# Mutating a nanobody against a Bacillus taeanensis HPr domain

The starting design is a 115-residue nanobody set against a largely helical surface of an HPr domain-containing protein from Bacillus taeanensis. All structures and binding outcomes here come from computation, and none from experiment.

Target sequence: MVYPKFKEEIKMKLEKHFVISEGFYTNRVFDFITLSKSVTSTITFYKDNMKANGKDMVRMMSLFLIVKKGDLISITAEGPNADAVLEEIITL

Starting nanobody: EVQLVESGGGLVQAGESLRLSCAASGSISDDDVIGWYRQPPGKQREGVAAIFKDDDTIYAESVKGRFAISKANAKNTVYLQMNSLRPEDTAVYYCKVRNNLTRYWGQGTQVTVSS

This is the structural model for those sequences.
């Protein structure tokens, strides 16, 4: 279940939360990195006290190595198409 | 609008090599992100390899050191060299091109690796 919290009008920064469900696929980090490197918006992934820029392959791989069912992942997108970027993440 | 056609799949024995090609009907720009994914029998589609505009690459851990992705932009073609094939590499292989929020998939090519 995704819980959008806010839309920040001035900064064009949006945040969505994902609870990792049964069947979460380890290859989704590929989709997250490829999307992050393809768009001009900055995508940042958060788990607990860790964060990873979506373009940083090493940090992304490290963060998702420890992801388990039931974990909360927060994702922010900042930039001209932040809302469309977050919608694309939901559909991956 | 881009159409992608994979080729080079087939039946091989374990330890052999195959080279997959993905030919694009439209121009592939340097900014496109290009990847190979696979769907093993009875499993979900998974990422295999991707190549970015600076020729930086990522690989699934299961294929590192055995597979190599490359592109020939002048030919609008992306390649996946698959060496030391194993039965668990058996899957339908798909190429995918992403430009910004737009994504295109190929129809897939079957790779079967027998022991």

Numbering runs sequentially along each chain, without an antibody scheme. Residues belong to the nanobody unless labelled as the target's.

From CDR1, V33 rests on target T34 and S38. In CDR2, A50 and I58 meet target F30, I58 also reaches target M57, and F52 lies against target T34 and K37. In CDR3, K96 forms a salt bridge with target D31, R98 and R103 pair with target E88, N100 hydrogen-bonds to target S38, and L101 covers target V39, A84, V85 and E88. The framework joins in, with Y37 hydrogen-bonding to target D31 and E46 touching target N27.

## F52→Q, L101→P

This mutant ranks far worse than the start and has no reliable pose. Glutamine replaces the ring lying on target T34 and K37 with a polar amide, while proline shortens a hydrophobic CDR3 contact and constrains the backbone. Either could be responsible.

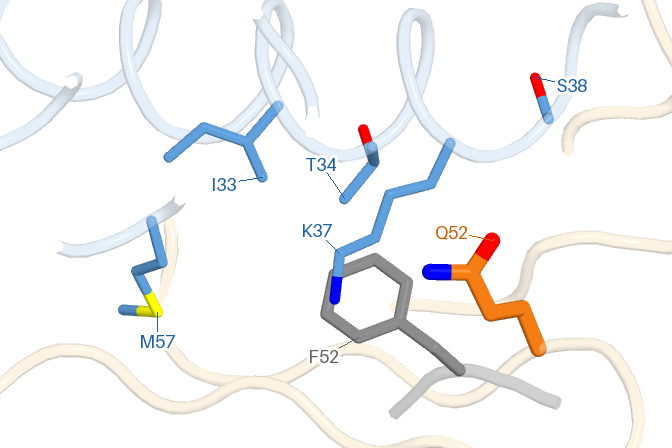
F52→Q near target T34 and K37, with the old side chain gray, the new one orange and target residues blue. The close-ups each come from a single predicted structure, whose polar contacts are dashed; the text goes by what most predictions agree on, which may be fewer bonds.

## R98→I, N100→S, L101→K

These CDR3 mutations bring a large predicted loss against the start, and the model cannot place the nanobody with confidence. Isoleucine cannot keep the R98 salt bridge to target E88, and lysine brings charge to target V39, A84 and V85, which probably prefer a nonpolar partner. N100 bonds through its backbone, which serine could in principle still do.

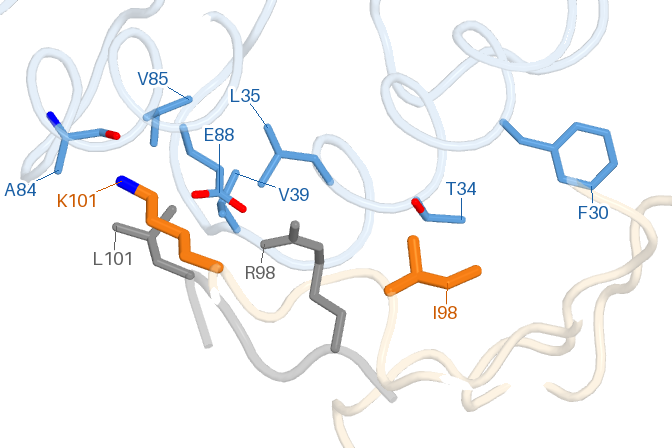
R98→I and L101→K overlaid on the earlier pose, near target L35, V85 and E88.

## D56→N, I58→M, N100→H

Together, these mutations are expected to enhance affinity over the start. Where I58 touches target F30 and M57, the longer, flexible M58 also reaches target I33 and M61. H100 keeps the backbone hydrogen bond to target S38 and adds one from its side chain to that residue's backbone. N56, like the aspartate, only grazes target M57, and Y37 now packs against target D31.

Wider hydrophobic coverage and the added bond are both plausible causes. All three mutations carry forward in the best design so far.

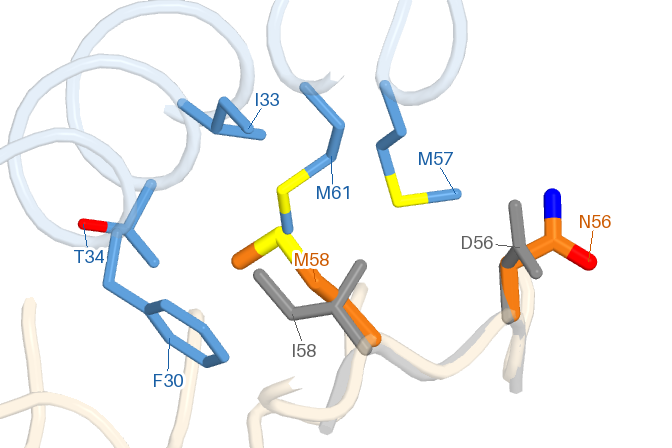
I58→M and D56→N beside target F30, I33, M57 and M61.

## A50→T, R98→K, H100→M

The mutant scores far below the best design so far, with no dependable pose. Threonine adds a branched, polar group next to target F30. Lysine keeps the charge of R98 but lacks its broad guanidinium group, and methionine cannot replace the histidine's side-chain bond to the target S38 backbone. Their effects cannot be separated.

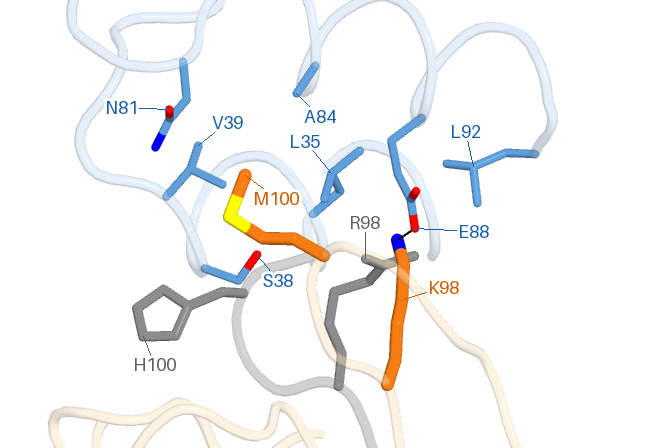
R98→K and H100→M near target L35, S38, V39 and E88.

## A50→F, N56→V, H100→S

A large drop in affinity is predicted, and the binding position becomes uncertain. A50 already touches target F30 with only a methyl group, so a phenyl ring may not fit. Serine may be too short to copy the H100 side-chain bond to target S38, while valine replaces a residue with little contact to lose.

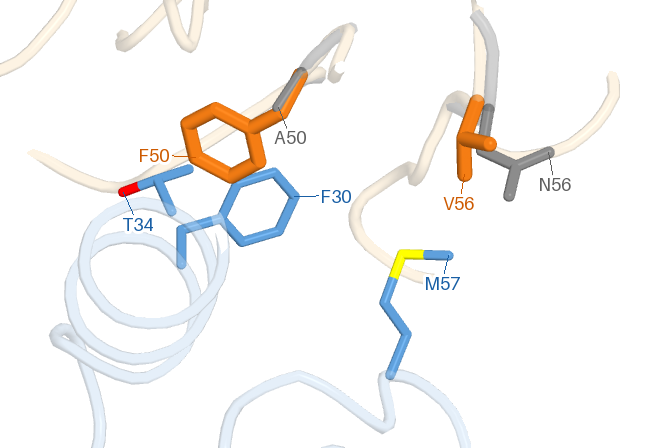
A50→F and N56→V superimposed on the earlier pose, with target F30, T34 and M57.

## N56→E, M58→I, R103→S

This combination ranks worse than the best design so far. E56 gains a salt bridge to target K37 and packs on target M57, and I58 here touches the same residues as methionine. S103, however, has no lasting contact, giving up the arginine's salt bridge to target E88 and hydrogen bonding to target T91. R98 also stops packing on target E88. The losses around that glutamate probably outweigh the new charge pair.

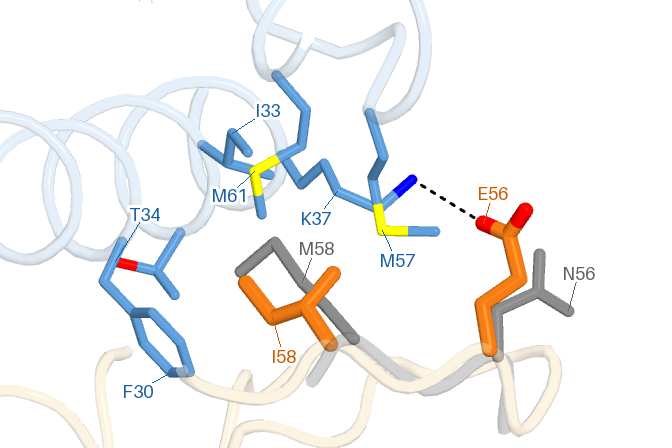
M58→I and N56→E among target F30, I33, K37 and M57.

## F52→I, R98→K, L101→F

The result is a large predicted loss, without a trustworthy pose. Isoleucine removes the flat ring that by now spans target T34, K37 and M57. Phenylalanine may be too bulky for the leucine's place on target A84, V85 and E88, and lysine shortens the reach of position 98. Keeping a residue's general class evidently need not preserve the modelled fit.

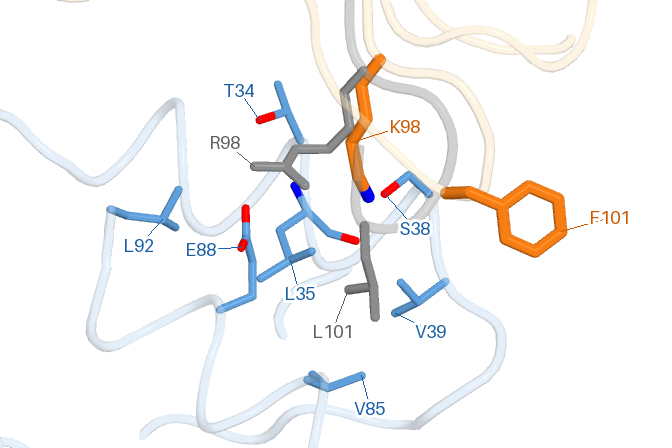
R98→K and L101→F laid over the earlier pose, near target L35, V85 and E88.

## V33→K, M58→L, L101→V

This mutant also scores far below the best design so far and cannot be placed reliably. Lysine puts a long, charged chain where valine sits against target T34 and S38, and the shortened residue 101 may no longer reach target A84 and V85. Leucine keeps position 58 hydrophobic, but its own effect is hidden by the other mutations.

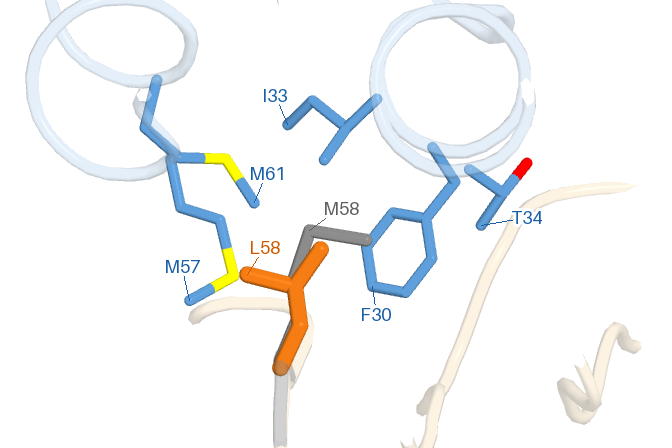
M58→L overlaid on the earlier pose, beside target F30, I33, M57 and M61.

## D54→Y, K96→R

The pair is expected to reduce affinity sharply, and no convincing pose emerges. D54 in CDR2 has no persistent target contact, and arginine could in principle keep the K96 salt bridge to target D31. The old contacts therefore offer little explanation, though both replacements add bulk.

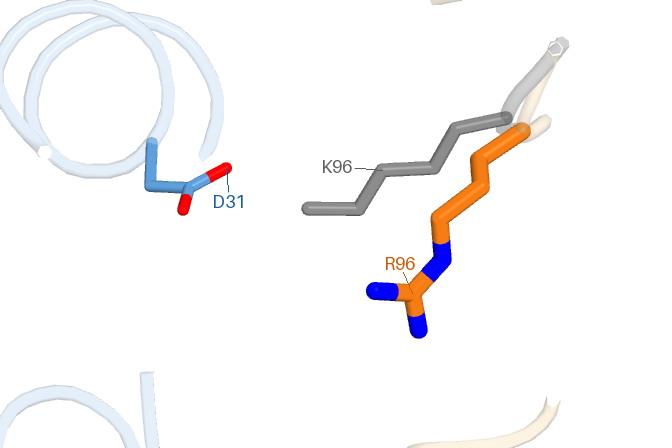
K96→R superimposed on the earlier pose, next to target D31.

## V33→D, F52→L

With these mutations the design ranks far worse, and its pose is unresolved. Both original residues lie on target T34. Aspartate introduces a charge that is costly to bury there, and leucine offers less flat surface to target K37 and M57, so this shared patch may be disrupted from both sides.

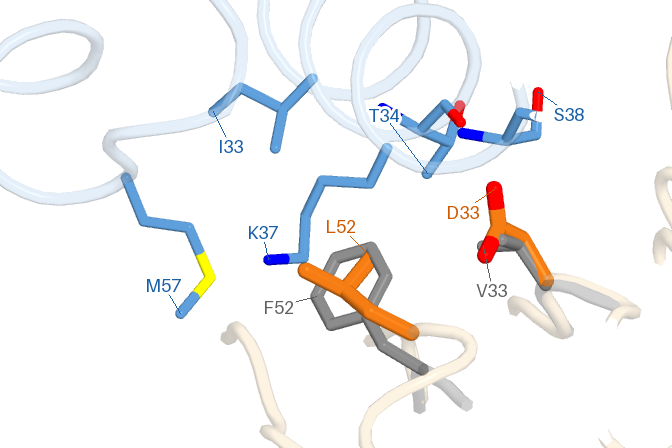
F52→L and V33→D laid over the earlier pose, with target T34, K37, S38 and M57.

## M58→L, R98→L, R103→K

Predicted affinity falls steeply, and the model settles on no clear pose. The mutations at 58 and 103 preserve hydrophobicity and charge, respectively. Leucine at 98 could still pack on target L35 but cannot pair with target E88, making it the likeliest cause, though it is not tested alone.

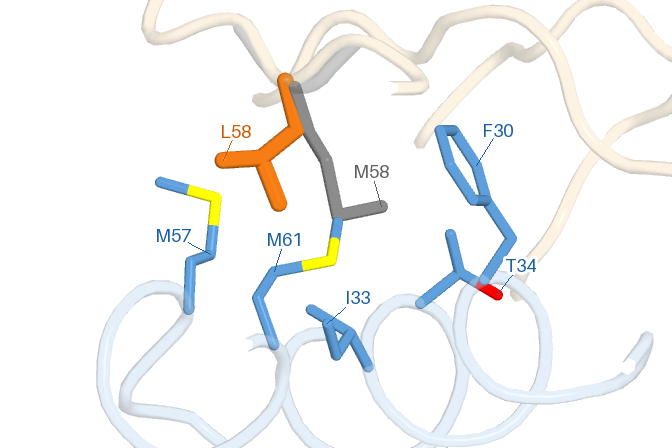
M58→L placed on the earlier pose, near target F30, I33 and M57.

## M58→L, H100→Q

This mutant scores above the best design so far. L58 holds target F30, I33 and M57 but no longer reaches target M61. Q100 keeps the histidine's hydrogen bonds to target S38 and adds packing on target V39, perhaps because its flexible chain follows the end of the helix more closely.

Elsewhere, the K96 salt bridge to target D31, the R98 packing on target E88 and the R103 hydrogen bond to target T91 disappear, so the contacts only partly explain the gain. Both mutations are kept. Their result suggests that L58 alone does not account for the earlier losses in which it appears.

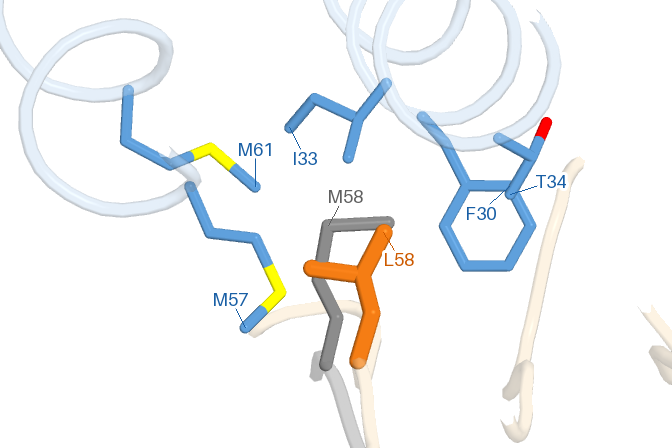
M58→L against target F30, I33, M57 and M61.

## D31→I, D32→N, R103→K

The outcome is a further predicted gain. In CDR1, D32 has no stable contact, whereas N32 packs on target S38 and hydrogen-bonds to its backbone. An amide can donate a bond to a backbone carbonyl, which a charged aspartate cannot. Position 31 stays off the target, and K103 preserves the salt bridge to target E88.

Q100 rearranges too, trading its side-chain bond to the target S38 backbone for one to the target T40 backbone, and adding a backbone-to-backbone bond with target S38. This richer network plausibly explains the gain, although no mutation is isolated. All three enter the best design so far.

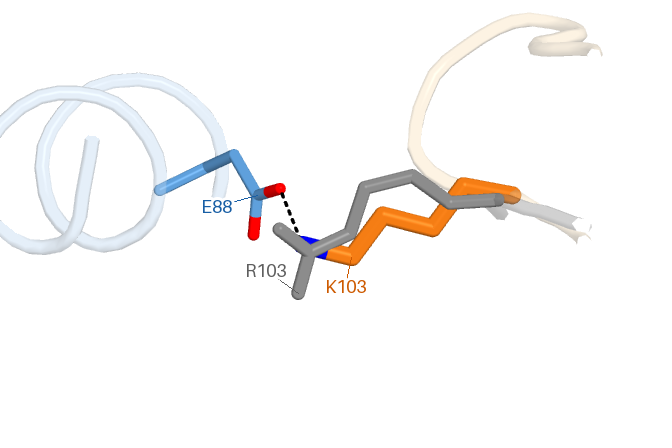
R103→K next to target E88.

## F52→Y, K103→E

This pair ranks far worse than the best design so far. Y52 retains the ring's packing and adds a hydrogen bond to target T34, but E103 turns a salt bridge into a close approach of like charges at target E88. Y37 loses its bond to target D31, Q100 loses a backbone bond to target S38, and L101 shifts from target A84 to target N81.

New contacts from V33 to target K37 and from R98 to target S38 do not compensate. Charge repulsion is the likeliest explanation, leaving the tyrosine's own effect unknown.

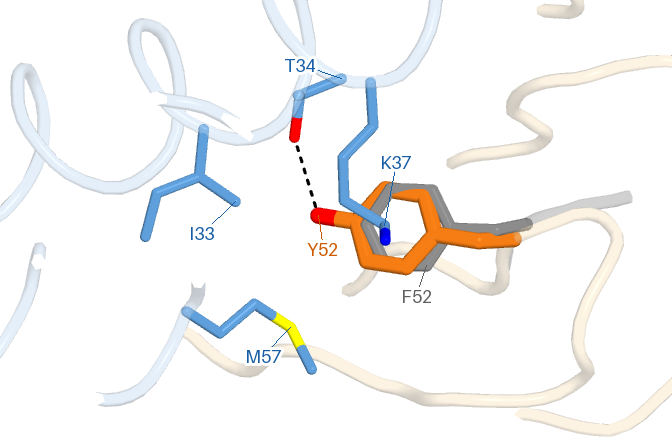
F52→Y alongside target I33, T34, K37 and M57.

## A50→L, L101→F

These mutations are expected to reduce affinity greatly, and they leave the pose in doubt. Each enlarges a side chain already in contact, at target F30 and at target A84, V85 and E88, respectively. Crowding would fit the earlier losses with larger residues at these positions.

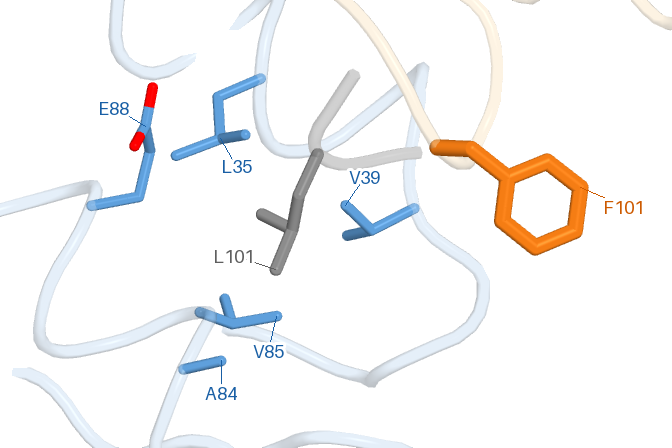
L101→F overlaid on the earlier pose, near target V39, A84, V85 and E88.

## L58→G, R98→Q

The mutant scores far below the best design so far. With no side chain, G58 leaves target I33 and only brushes target F30 and M57. Q98 packs on and hydrogen-bonds to target S38 but loses target L35 and the salt bridge to target E88. V33 picks up target K37, which is probably little return for losing both a hydrophobic anchor and a charge pair.

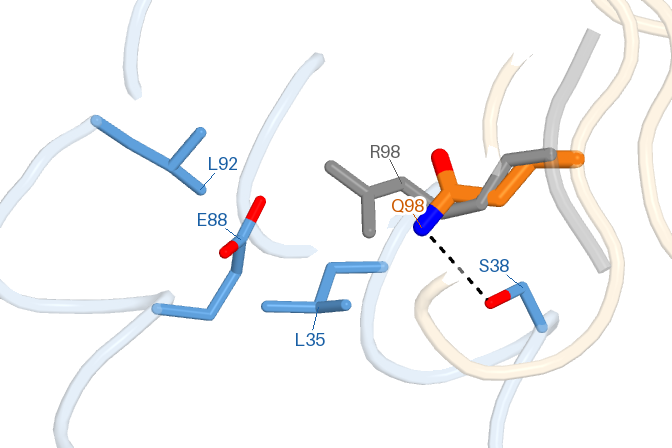
R98→Q near target L35, S38, E88 and L92.

## The final design and what the predictions favor

The best design overall carries D31→I, D32→N, D56→N, I58→L, N100→Q and R103→K. It ranks far better than the start, and its modelled interface is confident.

Final nanobody: EVQLVESGGGLVQAGESLRLSCAASGSISDINVIGWYRQPPGKQREGVAAIFKDDNTLYAESVKGRFAISKANAKNTVYLQMNSLRPEDTAVYYCKVRNQLTKYWGQGTQVTVSS

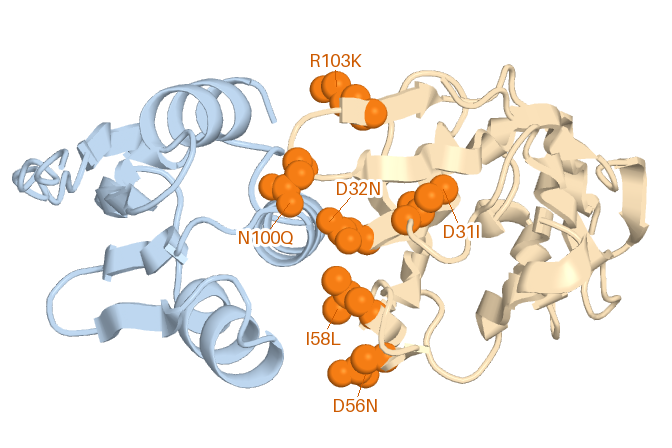
The whole final complex, with the target pale blue, the nanobody pale orange and side chains that differ from the start as orange spheres.

Because the mutations come in groups, preferences at single positions are inferences. The predictions favor hydrophobic side chains of fitting size: leucine or methionine at 58 over target F30, I33 and M57, a small A50 against target F30, V33 and F52 around target T34, and L101 on target A84 and V85.

Around target S38 to T40, they favor neutral hydrogen-bonding side chains, N32 and Q100, while framework Y37 bonds to target D31. Target E88 is best met by positive charges, with arginine at 98 and lysine or arginine at 103.

The changes to avoid are those that recur in or best explain the predicted losses: replacing R98 or L101, enlarging A50, removing the ring at 52, charging position 33, stripping the side chain from 58, or removing or reversing the charge at 103.